Engineer: The target is dynein light chain roadblock from Diacronema lutheri.

Target sequence: MSTEIEETVKRLTSFKGVKGLFVINQDGIPIRYTFEPELVTHYAALVHQLVNQTRAIVRELDSTDDLVTLRVRSKNHELIIAPEKEYCMCVVHIPDVTHD

Starting nanobody, numbered sequentially along the chain: QVQLQESGGGLVQPGGSLRLSCAASGFTINDYIMGWFRQAPGKEREFVAASVVIFGLTNYADSVKGRFTISTDNAKNTVYLQMNSLNSGDTAVYYCAAESWLNPKSPGLYEYDYWGQGTQVTVSS

Computed backbone of the complex, before any changes:
């Protein structure tokens, strides 16, 4: 279990700006993560709610459409969310900042 | 059946540009890390660039940073490598590769699950 997962996490977290990641199941429970359990549980609950509502909005606007990705950019970081059929992958990313 | 087919290689002068394409079939590139590798004659295959497609995350080898850009077209299920400011050190066969980031079949960082047949890039004056 941990060896293959550790290699996957290493690959993904080696990308520029990635601060961490987590995977949640269909019930919003984190099943893989790089954050402390308290923090990931909080993120997972919020992301689960957001994804469910956003998916419903996309389907209501066009019933033949599906949510593919969701990107939430705030002042200090962004969440990049990829909902899949059985789970949802979430990356916490620090975008590049240019000083003037 | 999973297939990766590279195209766009050729002969180019130093300082020139080429754009490689990798058309994928049998899977959607959004579920994969898509990578470019290259192998010069008599040398080991080396990493060039990779993208975690659904997240838009990219990595580059130090030797190509600022000169090469990996990109994707999800509608065509195709990955590109834009190569600018080419020099003789870039001469190699370039391979497209794919790996499931959630369930990788191979344990090594650069041991991807599926590979294309390669396209030759030659930089000569």
């Amino acid at each position: 279990m941990s060896t293959e997962i550790e290699e996957t996490v290493k690959r993904l977290t080696s990308f520029k700006g990635v601060k961490g990641l987590f995977v949640i199941n269909q019930d919003g429970i984190p099943i893989r993560y790089t954050f402390e359990p308290e923090l990931v549980t909080h993120y997972a609950a919020l992301v689960h709610q957001l994804v469910n509502q956003t998916r419903a909005i996309v389907r209501e606007l066009d019933s033949t459409d599906d949510l593919v990705t969701l990107r939430v950019r705030s002042k200090n970081h962004e969440l990049i969310i990829a909902p899949e059929k059985e789970y949802c992958m979430c990356v916490v990313h620090i975008p590049d900042v240019t000083h003037d | 059946q999973v297939q990766l087919q590279e195209s766009g290689g050729g002969l180019v002068q130093p300082g020139g540009s080429l754009r490689l394409s990798c058309a994928a079939s049998g899977f959607t590139i959004n579920d994969y890390i898509m990578g470019w590798f290259r192998q010069a004659p008599g040398k080991e295959r080396e990493f060039v660039a990779a993208s975690v497609v659904i997240f838009g995350l990219t990595n580059y080898a130090d030797s190509v940073k600022g000169r090469f850009t990996i990109s994707t077209d999800n509608a065509k299920n195709t990955v590109y490598l834009q190569m600018n400011s080419l020099n003789s050190g870039d001469t190699a066969v370039y391979y497209c590769a794919a790996e499931s980031w959630l369930n990788p079949k191979s344990p090594g960082l650069y041991e991807y699950d599926y590979w294309g047949q390669g396209t030759q890039v030659t930089v000569s004056s």

Analyst: Every structure and binding effect here is a computational prediction, not a laboratory measurement.

Engineer: The first design is Val52→Ala + Phe55→Lys, both in the binder's CDR2. Val52 packs against target Leu12 and Phe15, and Phe55 against target Ile80, Ala82, Met89 and Val91. What happens?

Analyst: Predicted affinity falls, and no reliable pose emerges. Shrinking one hydrophobic side chain and putting a charge in place of another probably spoils the nonpolar fit, though either could be responsible. The starting design remains the parent sequence.

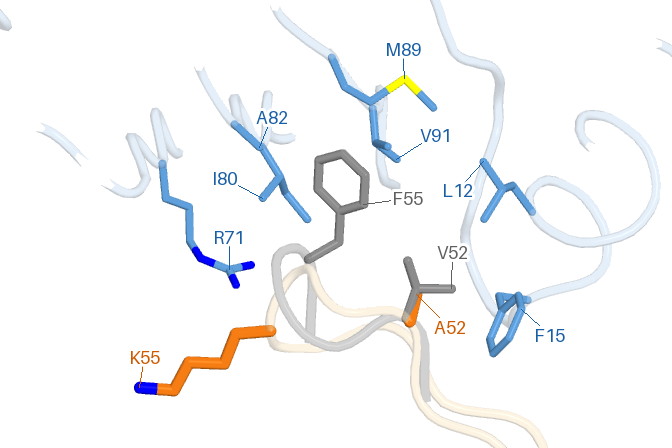
Val52→Ala + Phe55→Lys on the earlier pose near target Leu12, Phe15, Ile80 and Met89, with old side chains gray, new ones orange and target residues blue. Dashes in these pictures mark polar contacts in a single prediction; the text goes by what most predictions agree on, which may be fewer bonds.

Engineer: What about Leu57→Trp? This CDR2 leucine rests against target Phe15, Val18 and His93.

Analyst: It underperforms in silico. The model cannot place the binder with confidence, so I can only infer that the indole is too bulky for the space leucine fills.

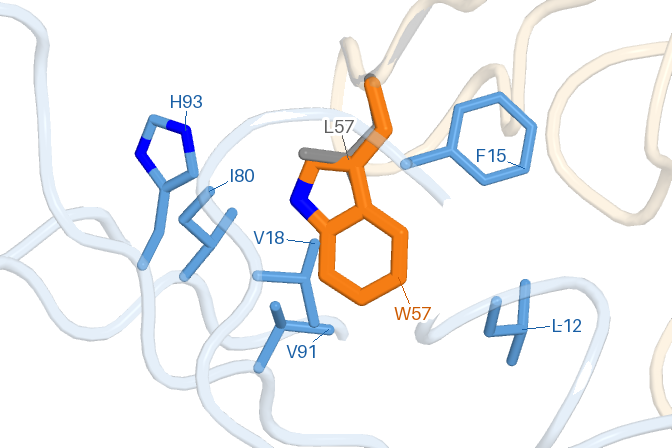
Leu57→Trp on the earlier pose, beside target Phe15, Val18 and His93.

Engineer: And Phe55→Ala alone, at the ring that meets target Ile80, Ala82, Met89 and Val91?

Analyst: Predicted affinity is lower, again without a dependable pose. A methyl group cannot cover that hydrophobic patch on the target's strands, which suggests the ring is an anchor.

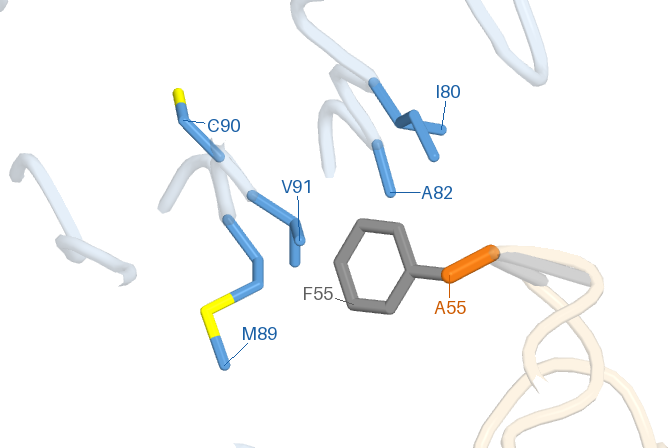
Phe55→Ala on the earlier pose, with target Ile80, Ala82, Met89 and Val91.

Engineer: In CDR3, Pro104 only grazes target Glu4, Thr8 and Arg11. How does Pro104→Tyr fare?

Analyst: Predicted affinity rises, and this becomes the parent sequence. Tyr104 makes no lasting contact with the target, and binder Gly108 loses its backbone hydrogen bond to target Arg11. The contacts don't explain the gain.

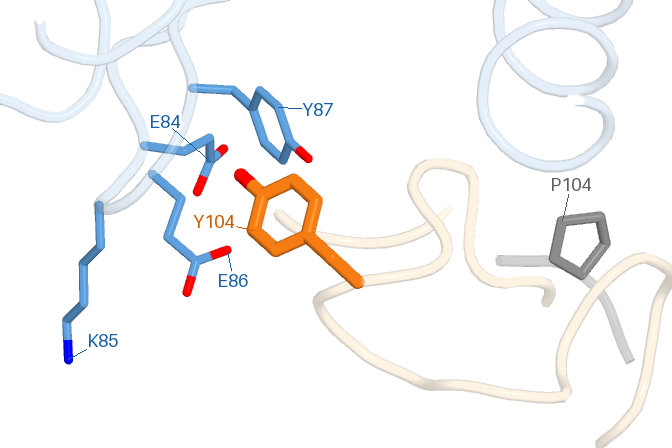
Pro104→Tyr, with the old binder laid onto the new pose near target Glu84 and Tyr87.

Engineer: Next is Asn59→Trp + Tyr104→Trp. Asn59, in CDR2, hydrogen-bonds to the backbone of target Ser14 and Lys16 and packs on Phe15, while Tyr104 has no stable partner.

Analyst: Predicted affinity falls sharply, with no trustworthy pose. Tryptophan probably cannot reproduce the small amide's bonds to the target backbone, but the change at 104 may contribute too.

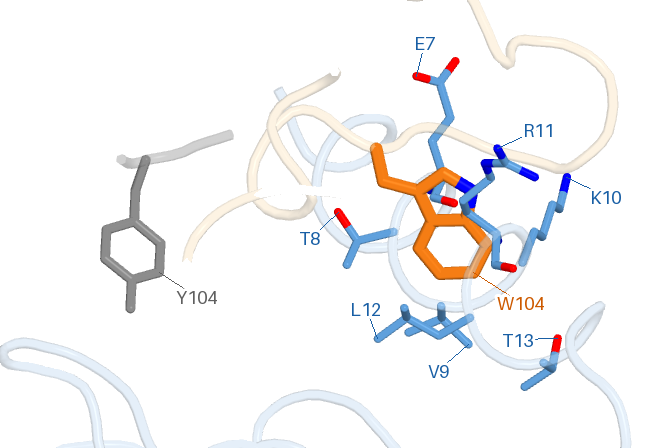
Tyr104→Trp on the earlier pose, alongside target Glu7, Thr8 and Arg11.

Engineer: How about Val52→Thr + Tyr112→Asp? Val52 contacts target Leu12 and Phe15, and Tyr112, in CDR3, hydrogen-bonds to target Arg11.

Analyst: The design underperforms in silico, and its placement is uncertain. Threonine keeps valine's shape but brings a hydroxyl to a greasy spot, and aspartate may be too short to reach Arg11. Either could account for the loss.

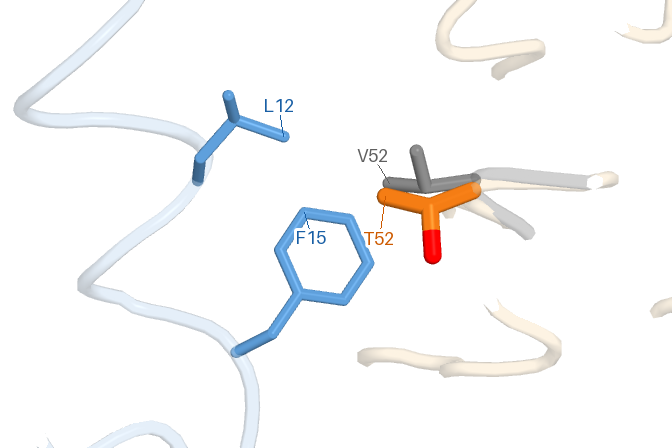
Val52→Thr beside target Leu12 and Phe15.

Engineer: Then Gly56→Ser + Asn59→Val, both in CDR2. Gly56 brushes target Arg71, and Asn59 bonds to the backbone of target Ser14 and Lys16.

Analyst: Predicted affinity is much lower, and no convincing pose appears. Valine has no side-chain hydrogen bonds to offer, and serine may strain a turn that suits glycine. Both designs replacing Asn59 do badly, although neither isolates it.

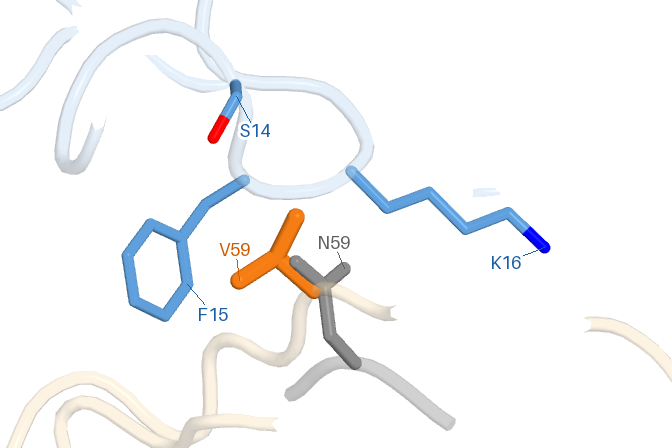
Asn59→Val next to target Ser14, Phe15 and Lys16.

Engineer: What does Ile54→Arg + Trp101→Tyr do? Ile54, in CDR2, packs against target Thr69 and Ala82. Trp101, in CDR3, has a backbone hydrogen bond to target Thr8 and packs on Thr8, Leu12 and Met89.

Analyst: Predicted affinity rises substantially, and both changes enter the parent sequence. Arg54 still packs on target Ala82, and adds hydrogen bonds to the backbone of Val68 and Pro83 and a salt bridge with Glu84. Tyr101 keeps the Thr8 and Leu12 contacts but loses Met89. Arginine's long, positive side chain looks well matched to the carbonyls and acid here, though the pair shares the credit.

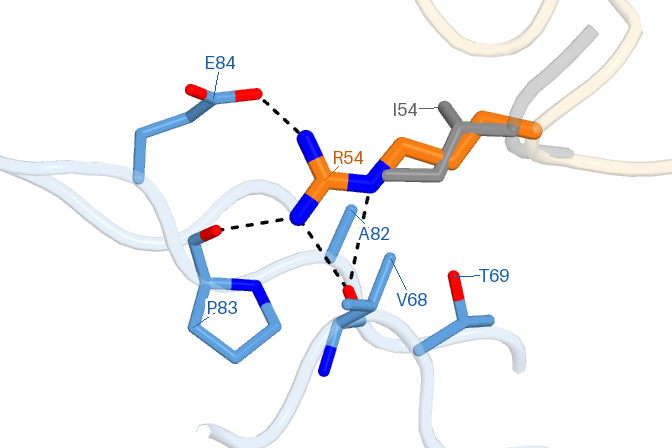
Ile54→Arg among target Val68, Ala82, Pro83 and Glu84.

Engineer: Consider Tyr104→Pro + Tyr110→Trp. Neither CDR3 tyrosine touches the target consistently.

Analyst: Predicted affinity is essentially unchanged, so the parent sequence stays. Pro104 has no firm contact, and Trp110 only skims target Glu7. Binder Arg54 gains a hydrogen bond to target Thr69, and binder Lys65 no longer sits near the like-charged target Lys16, but these shifts bring no net benefit.

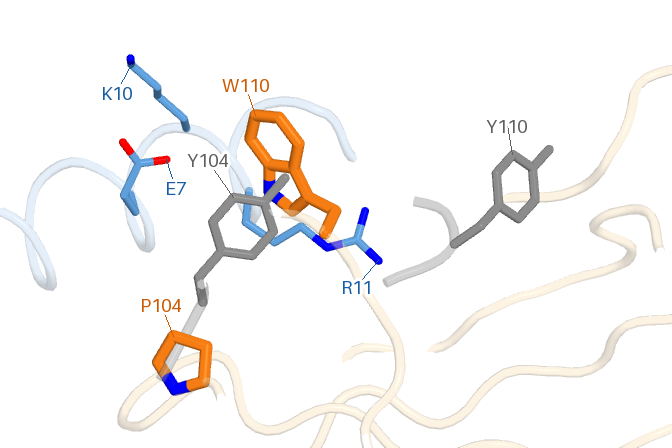
Tyr104→Pro + Tyr110→Trp, with the old binder laid onto the new pose near target Glu7, Lys10 and Arg11.

Engineer: Arg54 bonds to the backbone of target Val68 and Pro83, packs on Ala82 and pairs with Glu84. What follows from Arg54→Asp?

Analyst: Predicted affinity falls. Asp54 hydrogen-bonds to target Thr69 but loses all of those contacts. A short carboxylate cannot donate to backbone carbonyls and probably repels Glu84, so this single change supports arginine's value.

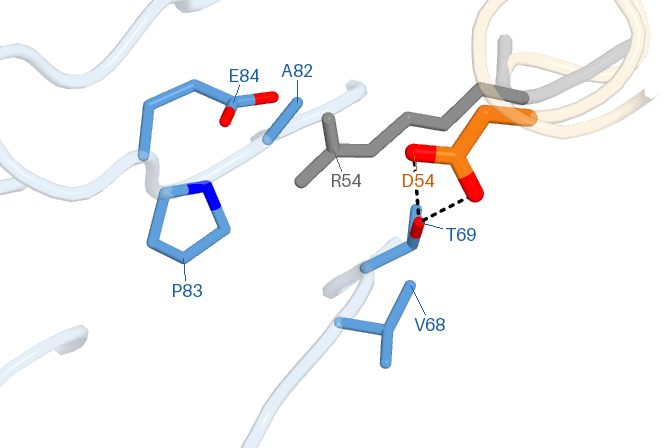
Arg54→Asp with target Val68, Thr69, Pro83 and Glu84.

Engineer: Now Asn30→Tyr + Tyr101→Glu + Tyr104→Trp. Asn30, in CDR1, lightly touches target Val68 and Thr69. Tyr101 bonds through its backbone to target Thr8 and packs on Thr8 and Leu12, and Tyr104 has no steady contact.

Analyst: This underperforms in silico by a wide margin. Tyr30 packs on target Val68 and bonds to Thr69, while Trp104 packs on target Ile5, Thr8, Tyr87 and Met89 and bonds to Tyr87. However, Glu101 hardly reaches Thr8, and binder Ile33 loses target Phe15. Trading the ring at 101 for a charge plausibly costs more than the new contacts repay, though it is not tested alone.

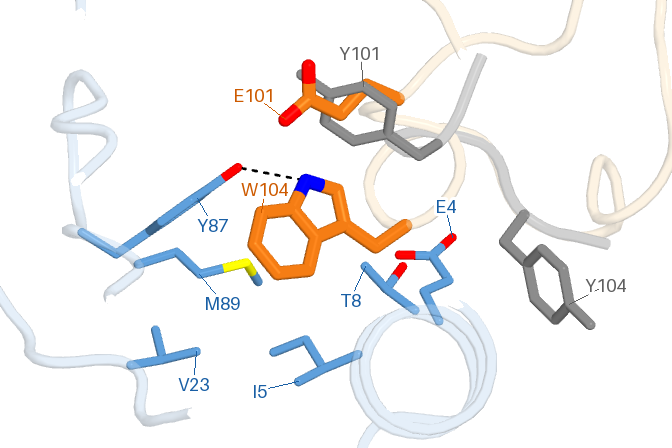
Tyr101→Glu + Tyr104→Trp, with the old binder laid onto the new pose near target Ile5, Thr8, Tyr87 and Met89.

Engineer: And Phe55→Arg? Phe55 now packs against target Leu12, Ile80, Ala82, Met89 and Val91, with a backbone hydrogen bond to Arg71.

Analyst: Predicted affinity drops steeply, leaving no credible pose. Burying a charge among those hydrophobic residues is likely costly. Arginine suits the polar site at 54, but its neighbor at 55 faces very different chemistry.

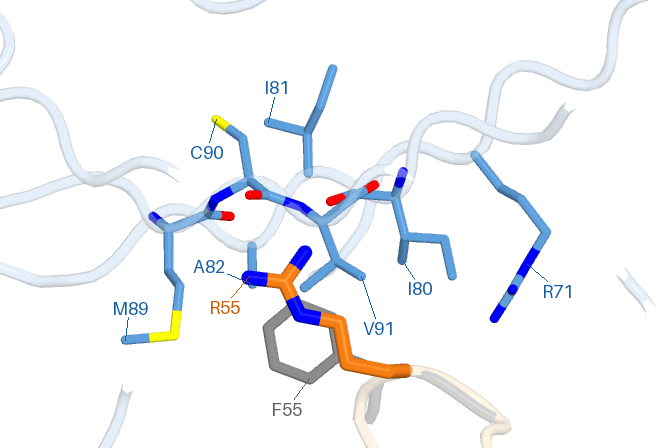
Phe55→Arg on the earlier pose, with target Arg71, Ile80, Met89 and Val91.

Engineer: What of Val52→Leu + Tyr104→Ala? Val52 sits against target Leu12 and Phe15, and Tyr104 still lacks a regular partner.

Analyst: Predicted affinity is far lower, and the pose is unresolved. Leucine is hydrophobic too, but longer and differently branched, so it may crowd a snug site. An effect of Ala104 on the loop cannot be excluded.

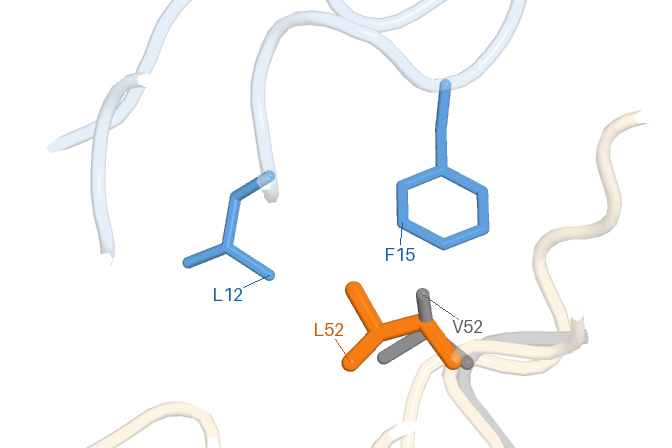
Val52→Leu against target Leu12 and Phe15.

Engineer: Take Arg54→Trp + Leu109→Ser. Arg54 has its Ala82 packing and its bonds to target Val68, Pro83 and Glu84, while Leu109, in CDR3, has no persistent contact.

Analyst: It underperforms badly in silico. Trp54 packs on target Thr69, Ala82 and Glu84, and hydrogen-bonds to Thr69 and, through its backbone, to Arg71. The salt bridge and the bonds to Val68 and Pro83 are gone, and packing seems a poor substitute. Ser109 stays off the target but could affect the loop's shape.

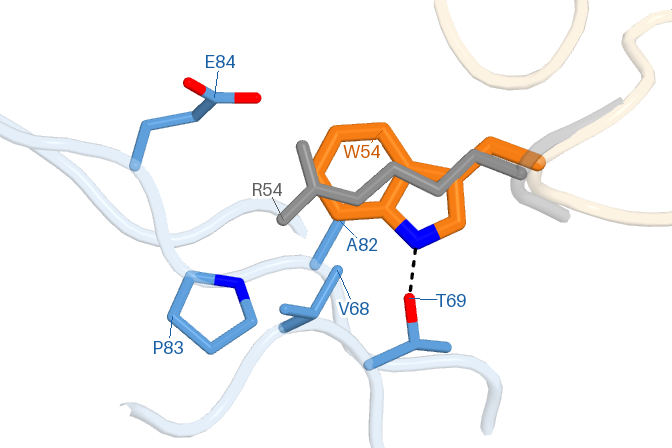
Arg54→Trp among target Thr69, Ala82, Pro83 and Glu84.

Engineer: How does Thr58→Ile + Tyr104→Pro compare? Thr58, in CDR2, just grazes target Phe15 and Lys16, and Tyr104 holds no steady contact.

Analyst: It outperforms the parent sequence in silico and replaces it. Ile58 touches the same residues just as lightly, and Pro104 has no stable contact, but binder Tyr110 now packs on target Arg11. Any benefit seems indirect, and I cannot assign it to either change.

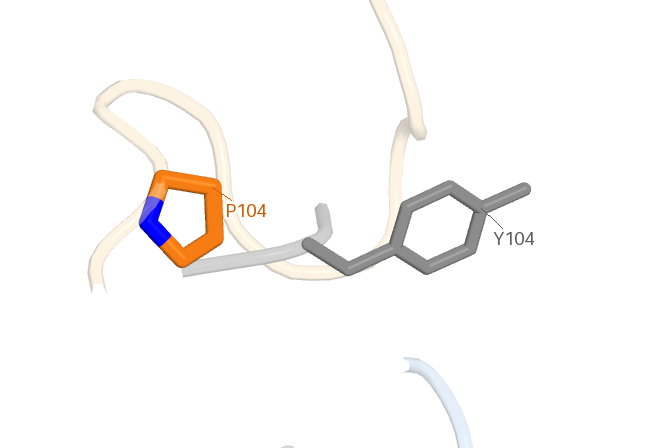
Tyr104→Pro, with the old binder laid onto the new pose and no target residue close enough to draw.

Engineer: Tyr110 also hydrogen-bonds to the backbone of target Glu7, besides packing on Arg11. What about Tyr110→Trp alone?

Analyst: Predicted affinity holds about level, and the change is not kept. Trp110 packs on target Glu7, Lys10 and Arg11 but lacks the hydrogen bond, so broader coverage of the helix may simply offset that loss.

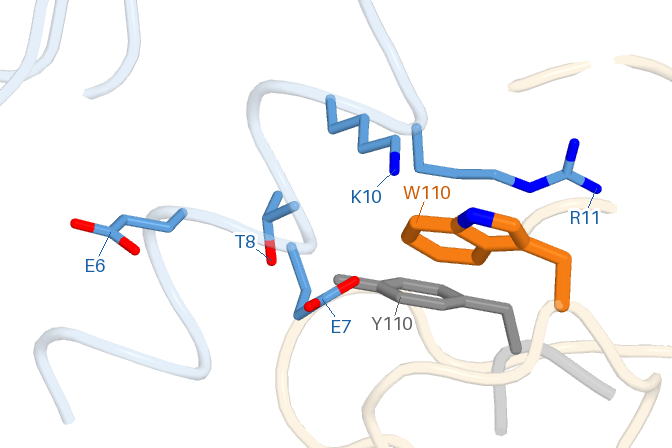
Tyr110→Trp beside target Glu7, Lys10 and Arg11.

Engineer: And Ser100→Asp + Ser106→Gly + Tyr110→Trp, all in CDR3? Neither serine has a steady contact, and Tyr110 meets target Glu7 and Arg11 as before.

Analyst: Predicted affinity is higher, and all three join the parent sequence. Trp110 now hydrogen-bonds to target Glu7 and packs on Lys10, Arg11 and Ser14. Asp100 makes no lasting contact and Gly106 skims Glu7, while binder Pro104 gains packing on target Glu4 and Glu7. Since tryptophan alone is neutral, one or both serine changes probably help the loop settle against the helix.

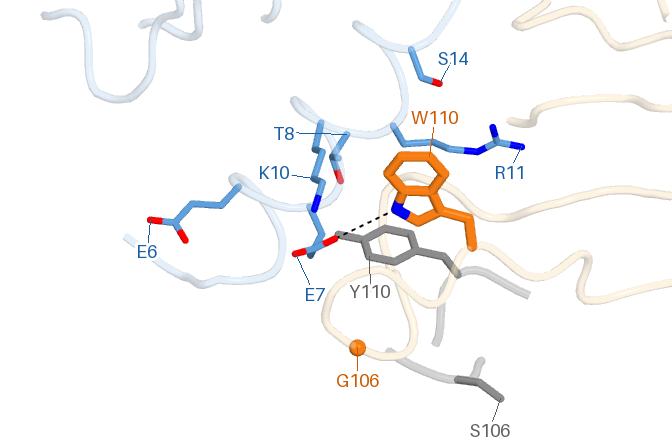
Ser106→Gly + Tyr110→Trp along target Glu7, Lys10, Arg11 and Ser14.

Engineer: Next, Tyr101→Phe + Tyr112→Ile. Tyr101 has its backbone bond to target Thr8 and packs on Thr8 and Leu12, while Tyr112 is in slight contact with target Arg11.

Analyst: Predicted affinity falls a long way. Phe101 keeps Thr8 but loses Leu12, and Ile112 has no steady contact. Binder Gly108 loses a backbone bond to target Glu7, and binder Trp110 loses target Lys10. New contacts from binder Asn59 to target Ser14 and binder Leu102 to target Glu84 do not compensate. CDR3 appears to shift, and either change could be the cause.

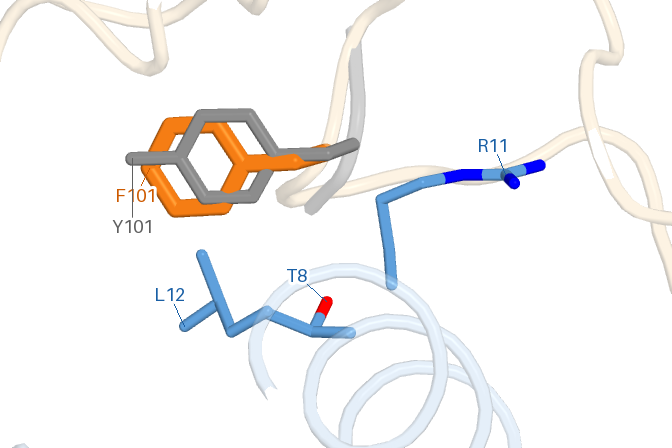
Tyr101→Phe near target Thr8, Arg11 and Leu12.

Engineer: What happens with Val52→Arg, where valine packs against target Leu12 and Phe15?

Analyst: Predicted affinity is much lower, with no reliable pose. A long, charged side chain probably fits neither the space nor its nonpolar lining.

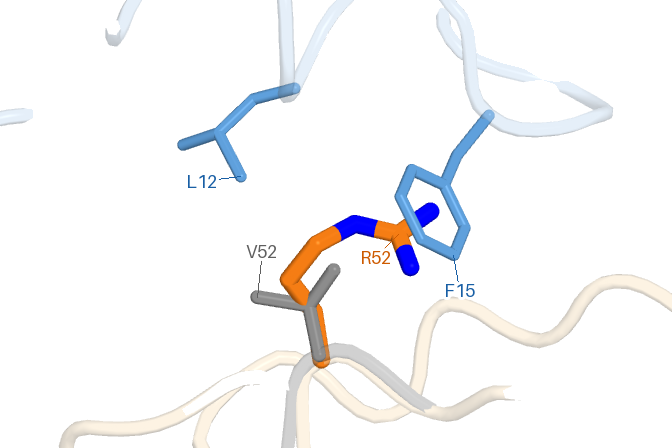
Val52→Arg on the earlier pose, with target Leu12 and Phe15.

Engineer: Which design comes out best overall?

Analyst: The one carrying Ile54→Arg + Thr58→Ile + Ser100→Asp + Trp101→Tyr + Ser106→Gly + Tyr110→Trp, with proline restored at 104. Its predicted affinity is far higher than the starting design's, and its interface is modelled with confidence.

Final sequence: QVQLQESGGGLVQPGGSLRLSCAASGFTINDYIMGWFRQAPGKEREFVAASVVRFGLINYADSVKGRFTISTDNAKNTVYLQMNSLNSGDTAVYYCAAEDYLNPKGPGLWEYDYWGQGTQVTVSS

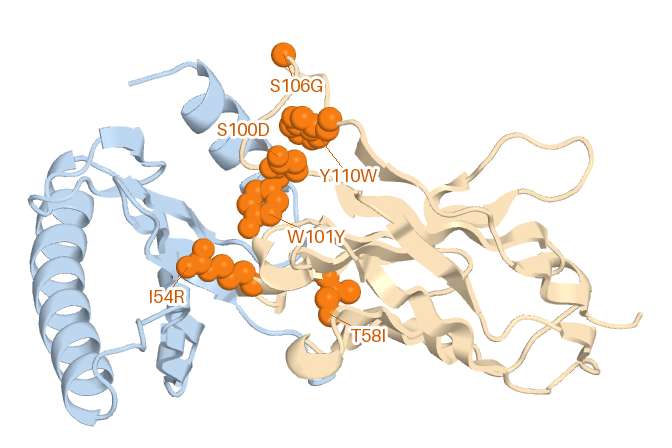
The whole final complex, with the target pale blue, the binder pale orange and side chains that differ from the start as orange spheres.

Engineer: So what does this target want from a binder?

Analyst: The predictions favor a closely fitted hydrophobic core from CDR2. Binder Phe55 covers target Leu12, Ile80, Ala82, Met89 and Val91, binder Val52 fits against target Leu12 and Phe15, and binder Leu57 meets target Phe15, Val18 and His93. At the edges they favor hydrogen-bond donors: a long, positive Arg54 for target Glu84 and the nearby backbone, and probably a compact Asn59 for the backbone around target Lys16.

Along the target's helix, CDR3 supplies Tyr101 against Thr8 and Leu12, an acidic Glu99 paired with Arg11, and an aromatic ring at 110 across Lys10 and Arg11. Tryptophan there comes out ahead only alongside the other loop changes.

The predictions disfavor charge at binder positions 52 and 55, a small side chain at 55, extra bulk at 57 and an acid at 54. Even conservative replacements at 52 and 101 appear risky, though that evidence comes from combined changes. Extra contacts alone are a poor guide, since designs that add them while giving up the core's packing or Arg54's bonds have lower predicted affinity.